A nanobody against a phage head-tail connector protein

The starting design was a nanobody directed at a phage gp6-like head-tail connector protein from Ligilactobacillus agilis.

Target sequence: MVTVEDLKNSLRIDNVEDDKLIQTFINSAESYIKSAVGKQADSLENDDRYKVAVIFLAGMYYQKRAETEVKIPYQIRSIIGQLQAEYQ

Starting nanobody: QVQLQESGGGLVQAGDSLRLSCAASGRTSNILFMGWFRQAPGKEREFVAASVPVAEYNDSVKGRFTISRNNAKNTVYLQMNSLKPEDTAVYYCVALVAVINDDDGDEYVTFYWGQGTQVTVSS

Backbone model:
């Protein structure tokens, strides 16, 4: 479970103004990874690789929200591939 | 390569309701979320609502605004009840979309923004 506070700590955010926006980006990142993993996605909640990927993607959405295109790094795609193989 | 078209803005009195619509077209196969931001004169753009499995709302609109989504039409709606003069703003639709770039085969995420629709609430 990735929280708004986890993301704020990762990004060094010290106010509450964007908390709901941050939650939206966490939800988006979770949905993206769970969709890629498939039918056992609900068992991902406590996997550290999943948590790392969620924090990274949500942080990227937040930091880059003014950019036109942002590449998903190979390292994140590799983590998702590992999760797909393990959780089927 | 995604186009967003807002509609439904207008001039209303305090206490009235409005319903905004935003339709996405183009390469819409992997929309991660759709939602709404607003910008009042002289203020920064602020988050209003987003529809991603669980709806999220700015505290200033929670209980008065409801976001809903028709996935088959790639359309998001914002039902705005009990409008206040403080809700006066340009309302922008936003979508976060993941696409594979044809030129390099890599996957990208992109924010697409609508042109905005004016909502004016008179007292």
């Amino acid at each position: 479970m990735v929280t708004v506070e986890d993301l704020k700590n990762s990004l060094r955010i010290d106010n509450v103004e964007d908390d709901k926006l941050i939650q939206t980006f966490i939800n988006s990142a979770e949905s993206y990874i769970k969709s890629a993993v498939g039918k056992q996605a609900d068992s991902l909640e406590n996997d550290d690789r999943y948590k790392v990927a969620v924090i990274f993607l949500a942080g990227m959405y937040y930091q880059k929200r003014a950019e036109t295109e942002v590449k998903i790094p190979y390292q994140i795609r590799s983590i998702i591939g590992q999760l797909q193989a393990e959780y089927q | 390569q995604v186009q967003l078209q807002e509609s439904g803005g207008g001039l209303v009195q305090a206490g009235d309701s409005l319903r905004l619509s935003c339709a996405a077209s183009g390469r819409t196969s992997n929309i991660l979320f759709m939602g709404w931001f607003r910008q009042a004169p002289g203020k920064e753009r602020e988050f209003v609502a987003a529809s991603v499995p669980v709806a999220e709302y700015n505290d200033s609109v929670k209980g008065r605004f409801t976001i809903s989504r028709n996935n088959a039409k790639n359309t998001v709606y914002l039902q705005m009840n009990s409008l206040k003069p403080e809700d006066t703003a340009v309302y922008y639709c936003v979508a976060l979309v993941a696409v594979i770039n044809d030129d390099d085969g890599d996957e990208y995420v992109t924010f697409y923004w609508g042109q905005g629709t004016q909502v004016t609430v008179s007292s």

Residues are numbered sequentially along each chain, without an antibody numbering scheme. All structures and changes in binding described here were predicted, and none was measured.

The nanobody's CDR1, CDR2 and framework lay against a target helix running from Lys20 to Tyr32. Its CDR3 covered target Tyr61 and followed the loop from Arg65 to Ile72, where binder Glu107 and Val109 made backbone hydrogen bonds to target Ile72 and Val70. Each candidate was made from the best design so far and compared with it.

The first candidate put phenylalanine in place of Val109 in CDR3, and was predicted to strengthen binding. Valine had packed on target Tyr61 and Ile72. The ring lay against Met60, Tyr61 and Val70 and kept the backbone bond to Val70, probably filling this hydrophobic site more fully. Binder Asp106 also gained a salt bridge to target Arg77. This became the best design so far.

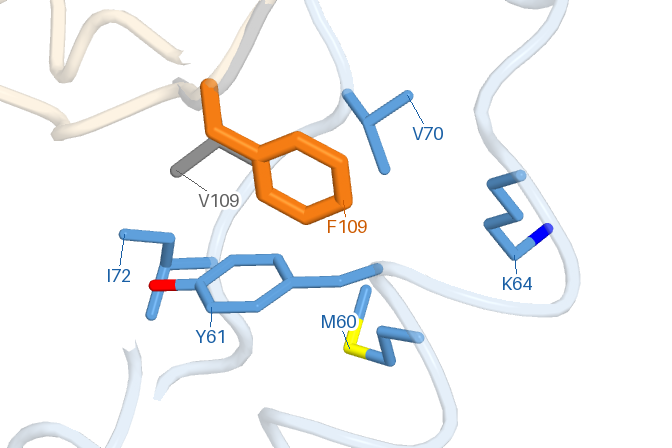
Phenylalanine in place of Val109 near target Met60, Tyr61, Val70 and Ile72, with the old side chain gray, the new one orange and target residues blue. In every panel, a dashed line is a polar contact in that particular model; the text counts only contacts that most of the models share.

With glycine in place of Asp106, asparagine in place of Tyr108 and tyrosine in place of Phe111, all in CDR3, the modelled interaction got much weaker. Glycine gave up the salt bridges to target Lys71 and Arg77. Asn108 added a hydrogen bond to target Glu69, and Tyr111 one to the backbone of target Tyr61, in exchange for packing on that residue. The loss could not be assigned to any one substitution.

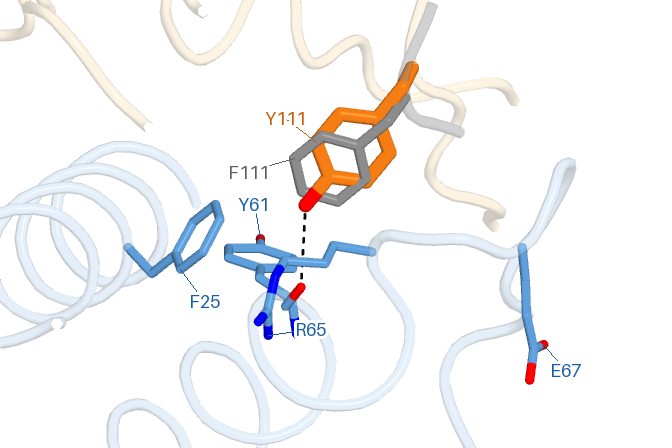
Tyrosine in place of Phe111, with target Phe25, Tyr61 and Arg65.

Glycine in place of Glu56, phenylalanine in place of Leu96 and aspartate in place of Glu107 were together predicted to be strongly deleterious. Glu56 in CDR2 had rested on target Gln23, while in CDR3 Leu96 had packed on target Tyr61 and Glu107 had hydrogen-bonded to target Tyr32 and Ile72. The new complex could not be modelled reliably, leaving its contacts and the cause uncertain.

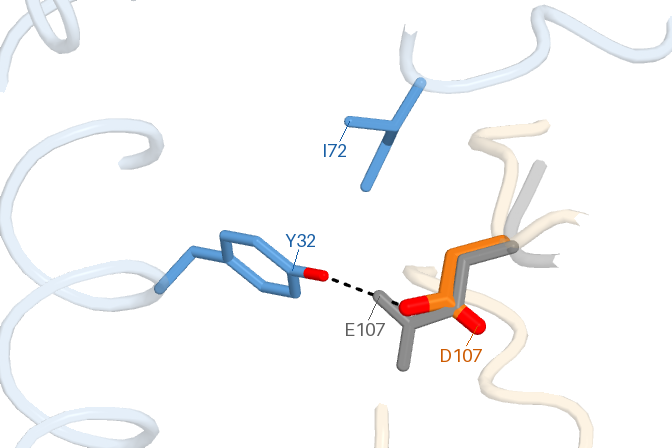
Aspartate in place of Glu107, with target Tyr32 and Ile72.

Tyrosine in place of the binder's Leu32, in CDR1, was predicted to be neutral. It kept leucine's contact with the target's Tyr32, reached Ser31 and made a backbone hydrogen bond to Ser28. The extra contacts brought no clear benefit, and leucine stayed.

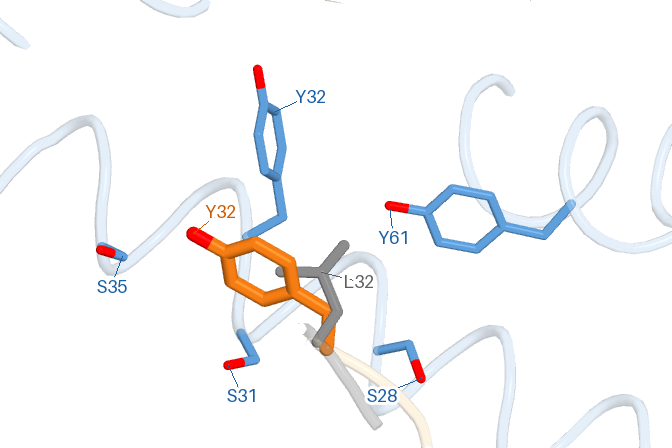
Tyrosine in place of binder Leu32, with target Ser28, Ser31 and Tyr32.

The next candidate combined isoleucine in place of Phe33, arginine in place of Asn58 and isoleucine in place of Leu96, and was expected to hurt badly. Phe33 in CDR1 had packed on target Thr24 and Phe25, Asn58 in CDR2 had only grazed target Lys20, and Leu96 had met target Tyr61. No trustworthy placement of the nanobody emerged, so the new contacts could not be read.

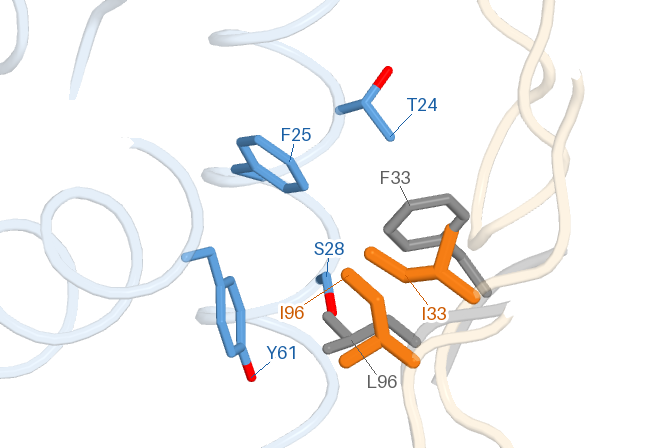
Isoleucine in place of both Phe33 and Leu96, with target Thr24, Phe25 and Tyr61.

Alanine in place of Tyr108 left predicted binding about the same. Tyrosine had lain across target Glu69, Val70 and Lys71, whereas alanine reached only Glu69. The ring seemed to contribute little despite its broad contact, though it was retained.

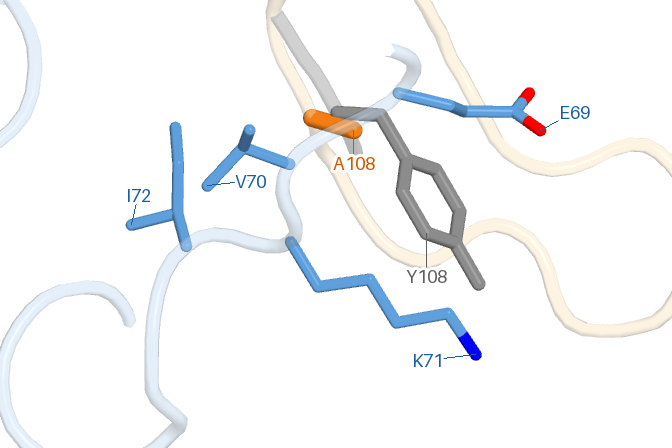
Alanine in place of Tyr108, with target Glu69, Val70 and Lys71.

Glutamine in place of Asp106 was expected neither to help nor to hurt. It still packed on target Lys71 but lost the salt bridges to Lys71 and Arg77. Charge pairs exposed to water often contribute little, which may have been the case here. Aspartate stayed.

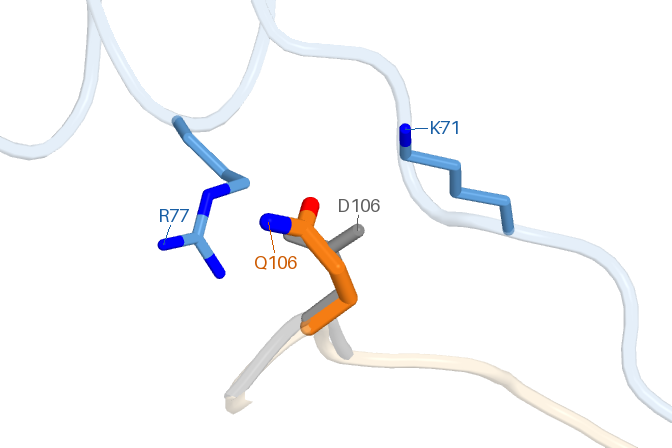
Glutamine in place of Asp106, with target Lys71 and Arg77.

Glutamate in place of Phe33 was predicted to weaken binding. It traded packing on target Thr24 and Phe25 for hydrogen bonds to Thr24 and Ser28, and binder Val52 lost its contacts with the helix. The new bonds probably did not repay the cost of drawing a charge out of water beside a hydrophobic patch.

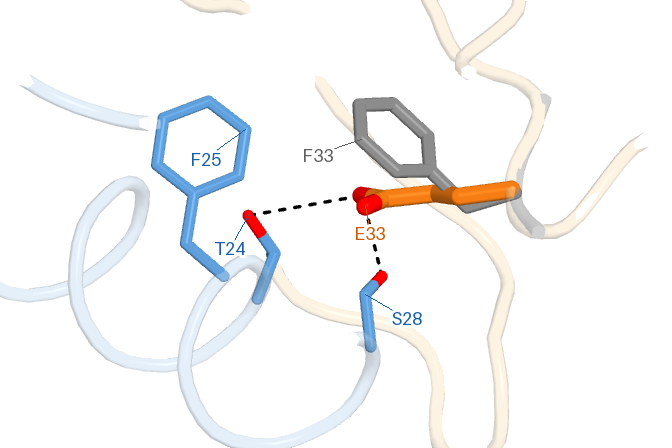
Glutamate in place of Phe33, with target Thr24, Phe25 and Ser28.

When tryptophan was put in place of Leu96, the modelled interaction got far weaker. The large ring reached target Phe25 as well as Tyr61, but binder Ala50, Phe109 and Thr110 lost their packing on target Thr24, Val70 and Thr68, respectively. This suggested that the extra bulk had displaced the surrounding interface.

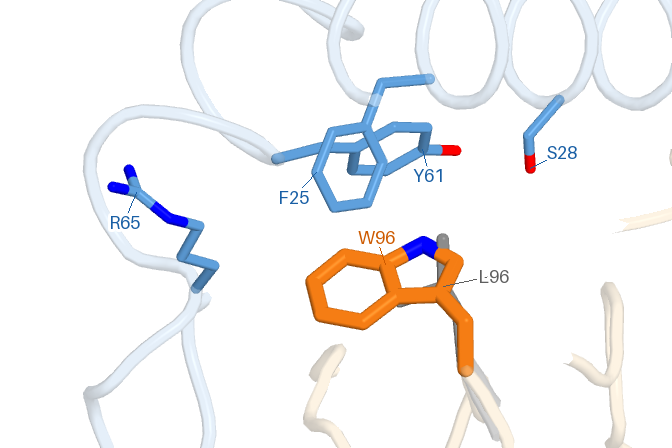
Tryptophan in place of Leu96, with target Phe25 and Tyr61.

Leucine in place of Phe109 was predicted to be strongly deleterious. It kept the backbone bond to target Val70 but, like the original valine, packed on Tyr61 and Ile72 rather than Met60 and Val70. Binder Thr110 also shifted its hydrogen bond from the backbone of target Glu69 to that of Thr68. A branched aliphatic side chain apparently could not stand in for the ring.

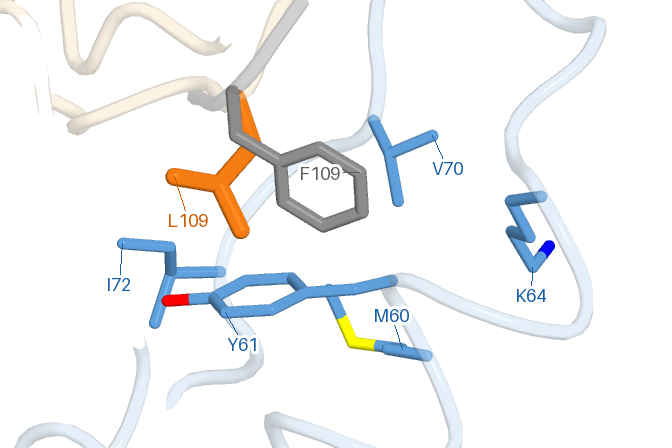
Leucine in place of Phe109, with target Met60, Tyr61, Val70 and Ile72.

Methionine in place of Phe109 was expected to hurt considerably. It reached target Met60 and Tyr61 and kept the backbone bond, but no longer packed on Val70, and binder Thr110 again lost its bond to target Glu69. Reaching Met60 was thus not enough, and the site seemed to prefer a flat, rigid aromatic group.

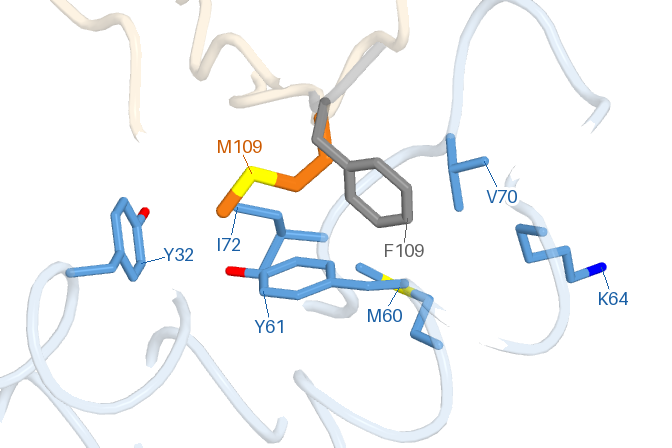
Methionine in place of Phe109, with target Met60, Tyr61 and Val70.

Isoleucine in place of Phe33, now on its own, was predicted to weaken binding. It still packed on target Thr24 and Phe25 and added Ser28, so lost contacts did not explain the result. Its branching close to the backbone may have suited this position poorly.

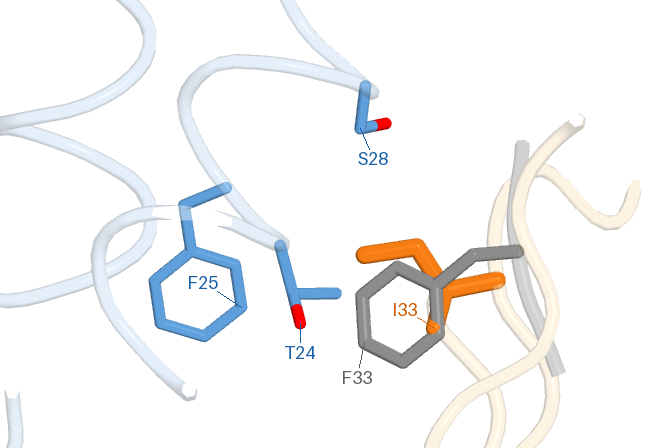
Isoleucine in place of Phe33, with target Thr24, Phe25 and Ser28.

Arginine in place of Tyr108 made no clear difference to the modelled interaction. It covered the same target residues, Glu69, Val70 and Lys71, without forming a salt bridge to Glu69. Together with the alanine result, this marked the position as tolerant, and tyrosine remained.

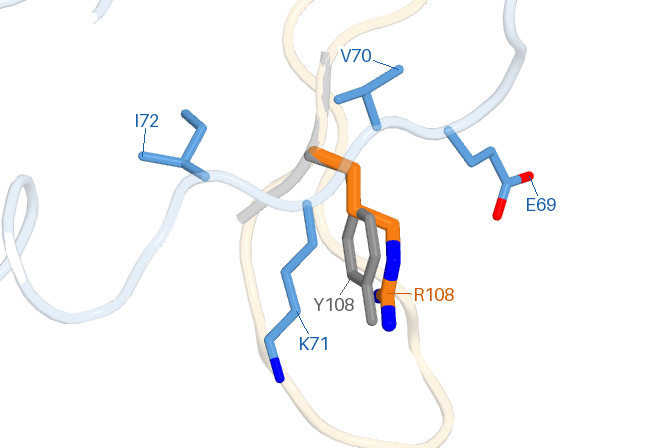
Arginine in place of Tyr108, with target Glu69, Val70 and Lys71.

With methionine in place of Phe33, the modelled interaction got stronger. Whereas the ring had packed on target Thr24 and Phe25, methionine only brushed these and Ser28, so the contacts did not account for the gain. An uncharged, unbranched, flexible side chain may have been easier to accommodate than phenylalanine, isoleucine or glutamate. This candidate became the best design so far.

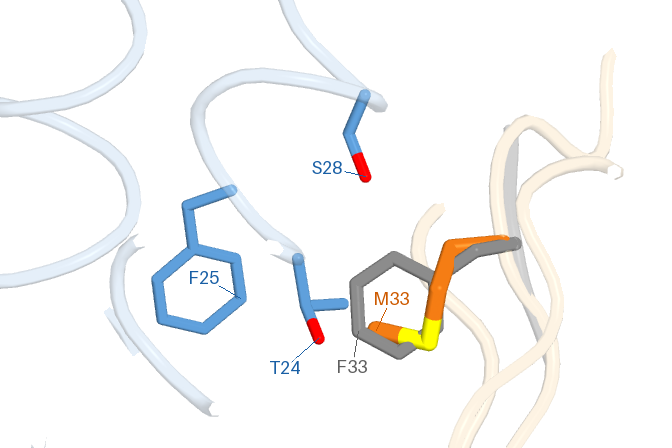
Methionine in place of Phe33, with target Thr24, Phe25 and Ser28.

Alanine in place of Val52, in CDR2, was predicted to be neutral. Valine had touched target Asn27 and Ser28, and alanine kept only Ser28. The extra bulk appeared dispensable against these small polar residues, but the substitution was not adopted here.

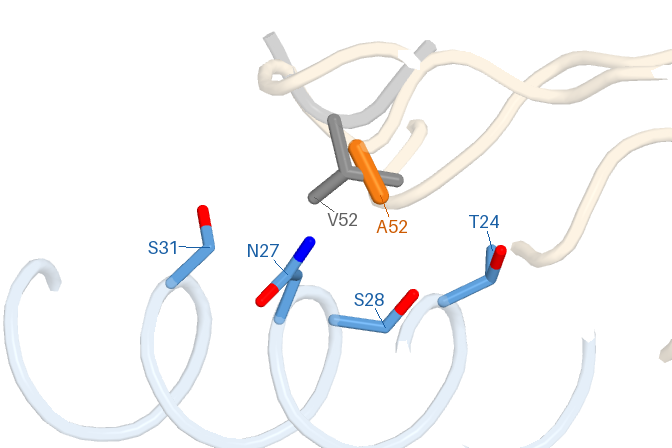
Alanine in place of Val52, with target Asn27 and Ser28.

Glutamine in place of Val54, also in CDR2, had little predicted effect. Both side chains made only glancing contact with target Asn27, and the best design so far was unchanged.

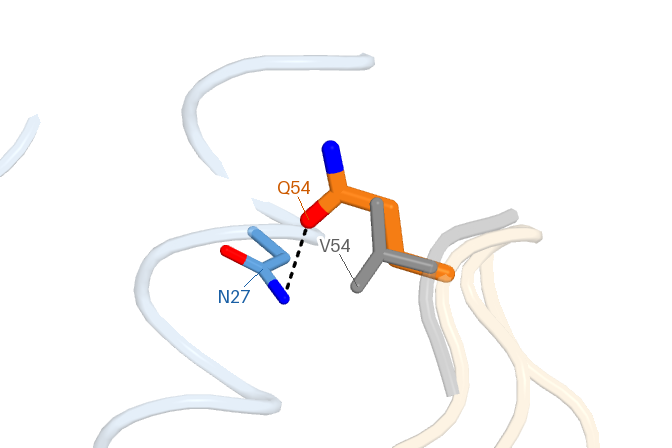
Glutamine in place of Val54, with target Asn27.

Alanine in place of Val52, glutamine in place of Val54 and valine in place of Ala98 were together predicted to strengthen binding. Ala52 held both target Asn27 and Ser28, and Gln54 now packed on Asn27. In CDR3, Val98 kept alanine's contact with target Tyr32 and added Ile72. Its extra hydrophobic packing was a plausible contributor, since the other substitutions had each been neutral, but it was never tried alone and they may have acted jointly. All three were carried forward.

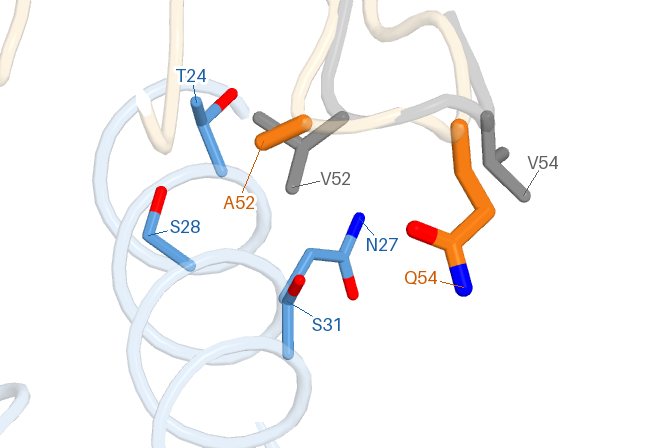
Alanine in place of Val52 and glutamine in place of Val54, with target Asn27 and Ser28.

The best design overall therefore carried Met33, Ala52, Gln54, Val98 and Phe109. It was predicted to bind much more strongly than the starting design, and its interface was modelled with confidence.

Final nanobody: QVQLQESGGGLVQAGDSLRLSCAASGRTSNILMMGWFRQAPGKEREFVAASAPQAEYNDSVKGRFTISRNNAKNTVYLQMNSLKPEDTAVYYCVALVVVINDDDGDEYFTFYWGQGTQVTVSS

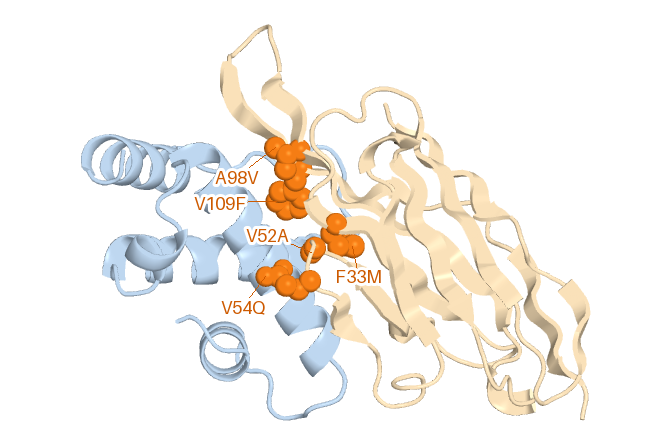
The final complex, with the target pale blue, the binder pale orange and the side chains that differ from the start as orange spheres.

For this target, the predictions favor a CDR3 that pairs with the loop backbone at Val70 and Ile72 while covering the hydrophobic patch around Tyr61. The clearest preference was for phenylalanine at binder position 109, against target Met60, Tyr61 and Val70, over valine, leucine or methionine. Binder Leu96 and Phe111 completed that packing, and Glu107 hydrogen-bonded to target Tyr32, although all three were replaced only in unfavorable candidates and only Leu96 was varied alone. Along the helix, the predictions favor methionine at binder position 33, and Ala52 and Gln54 in combination with Val98 in CDR3. Binder positions 32, 106 and 108 tolerated the single substitutions tried. The predictions argue against tryptophan at 96, against glutamate or isoleucine at 33, and against assuming that more contacts make a better interface.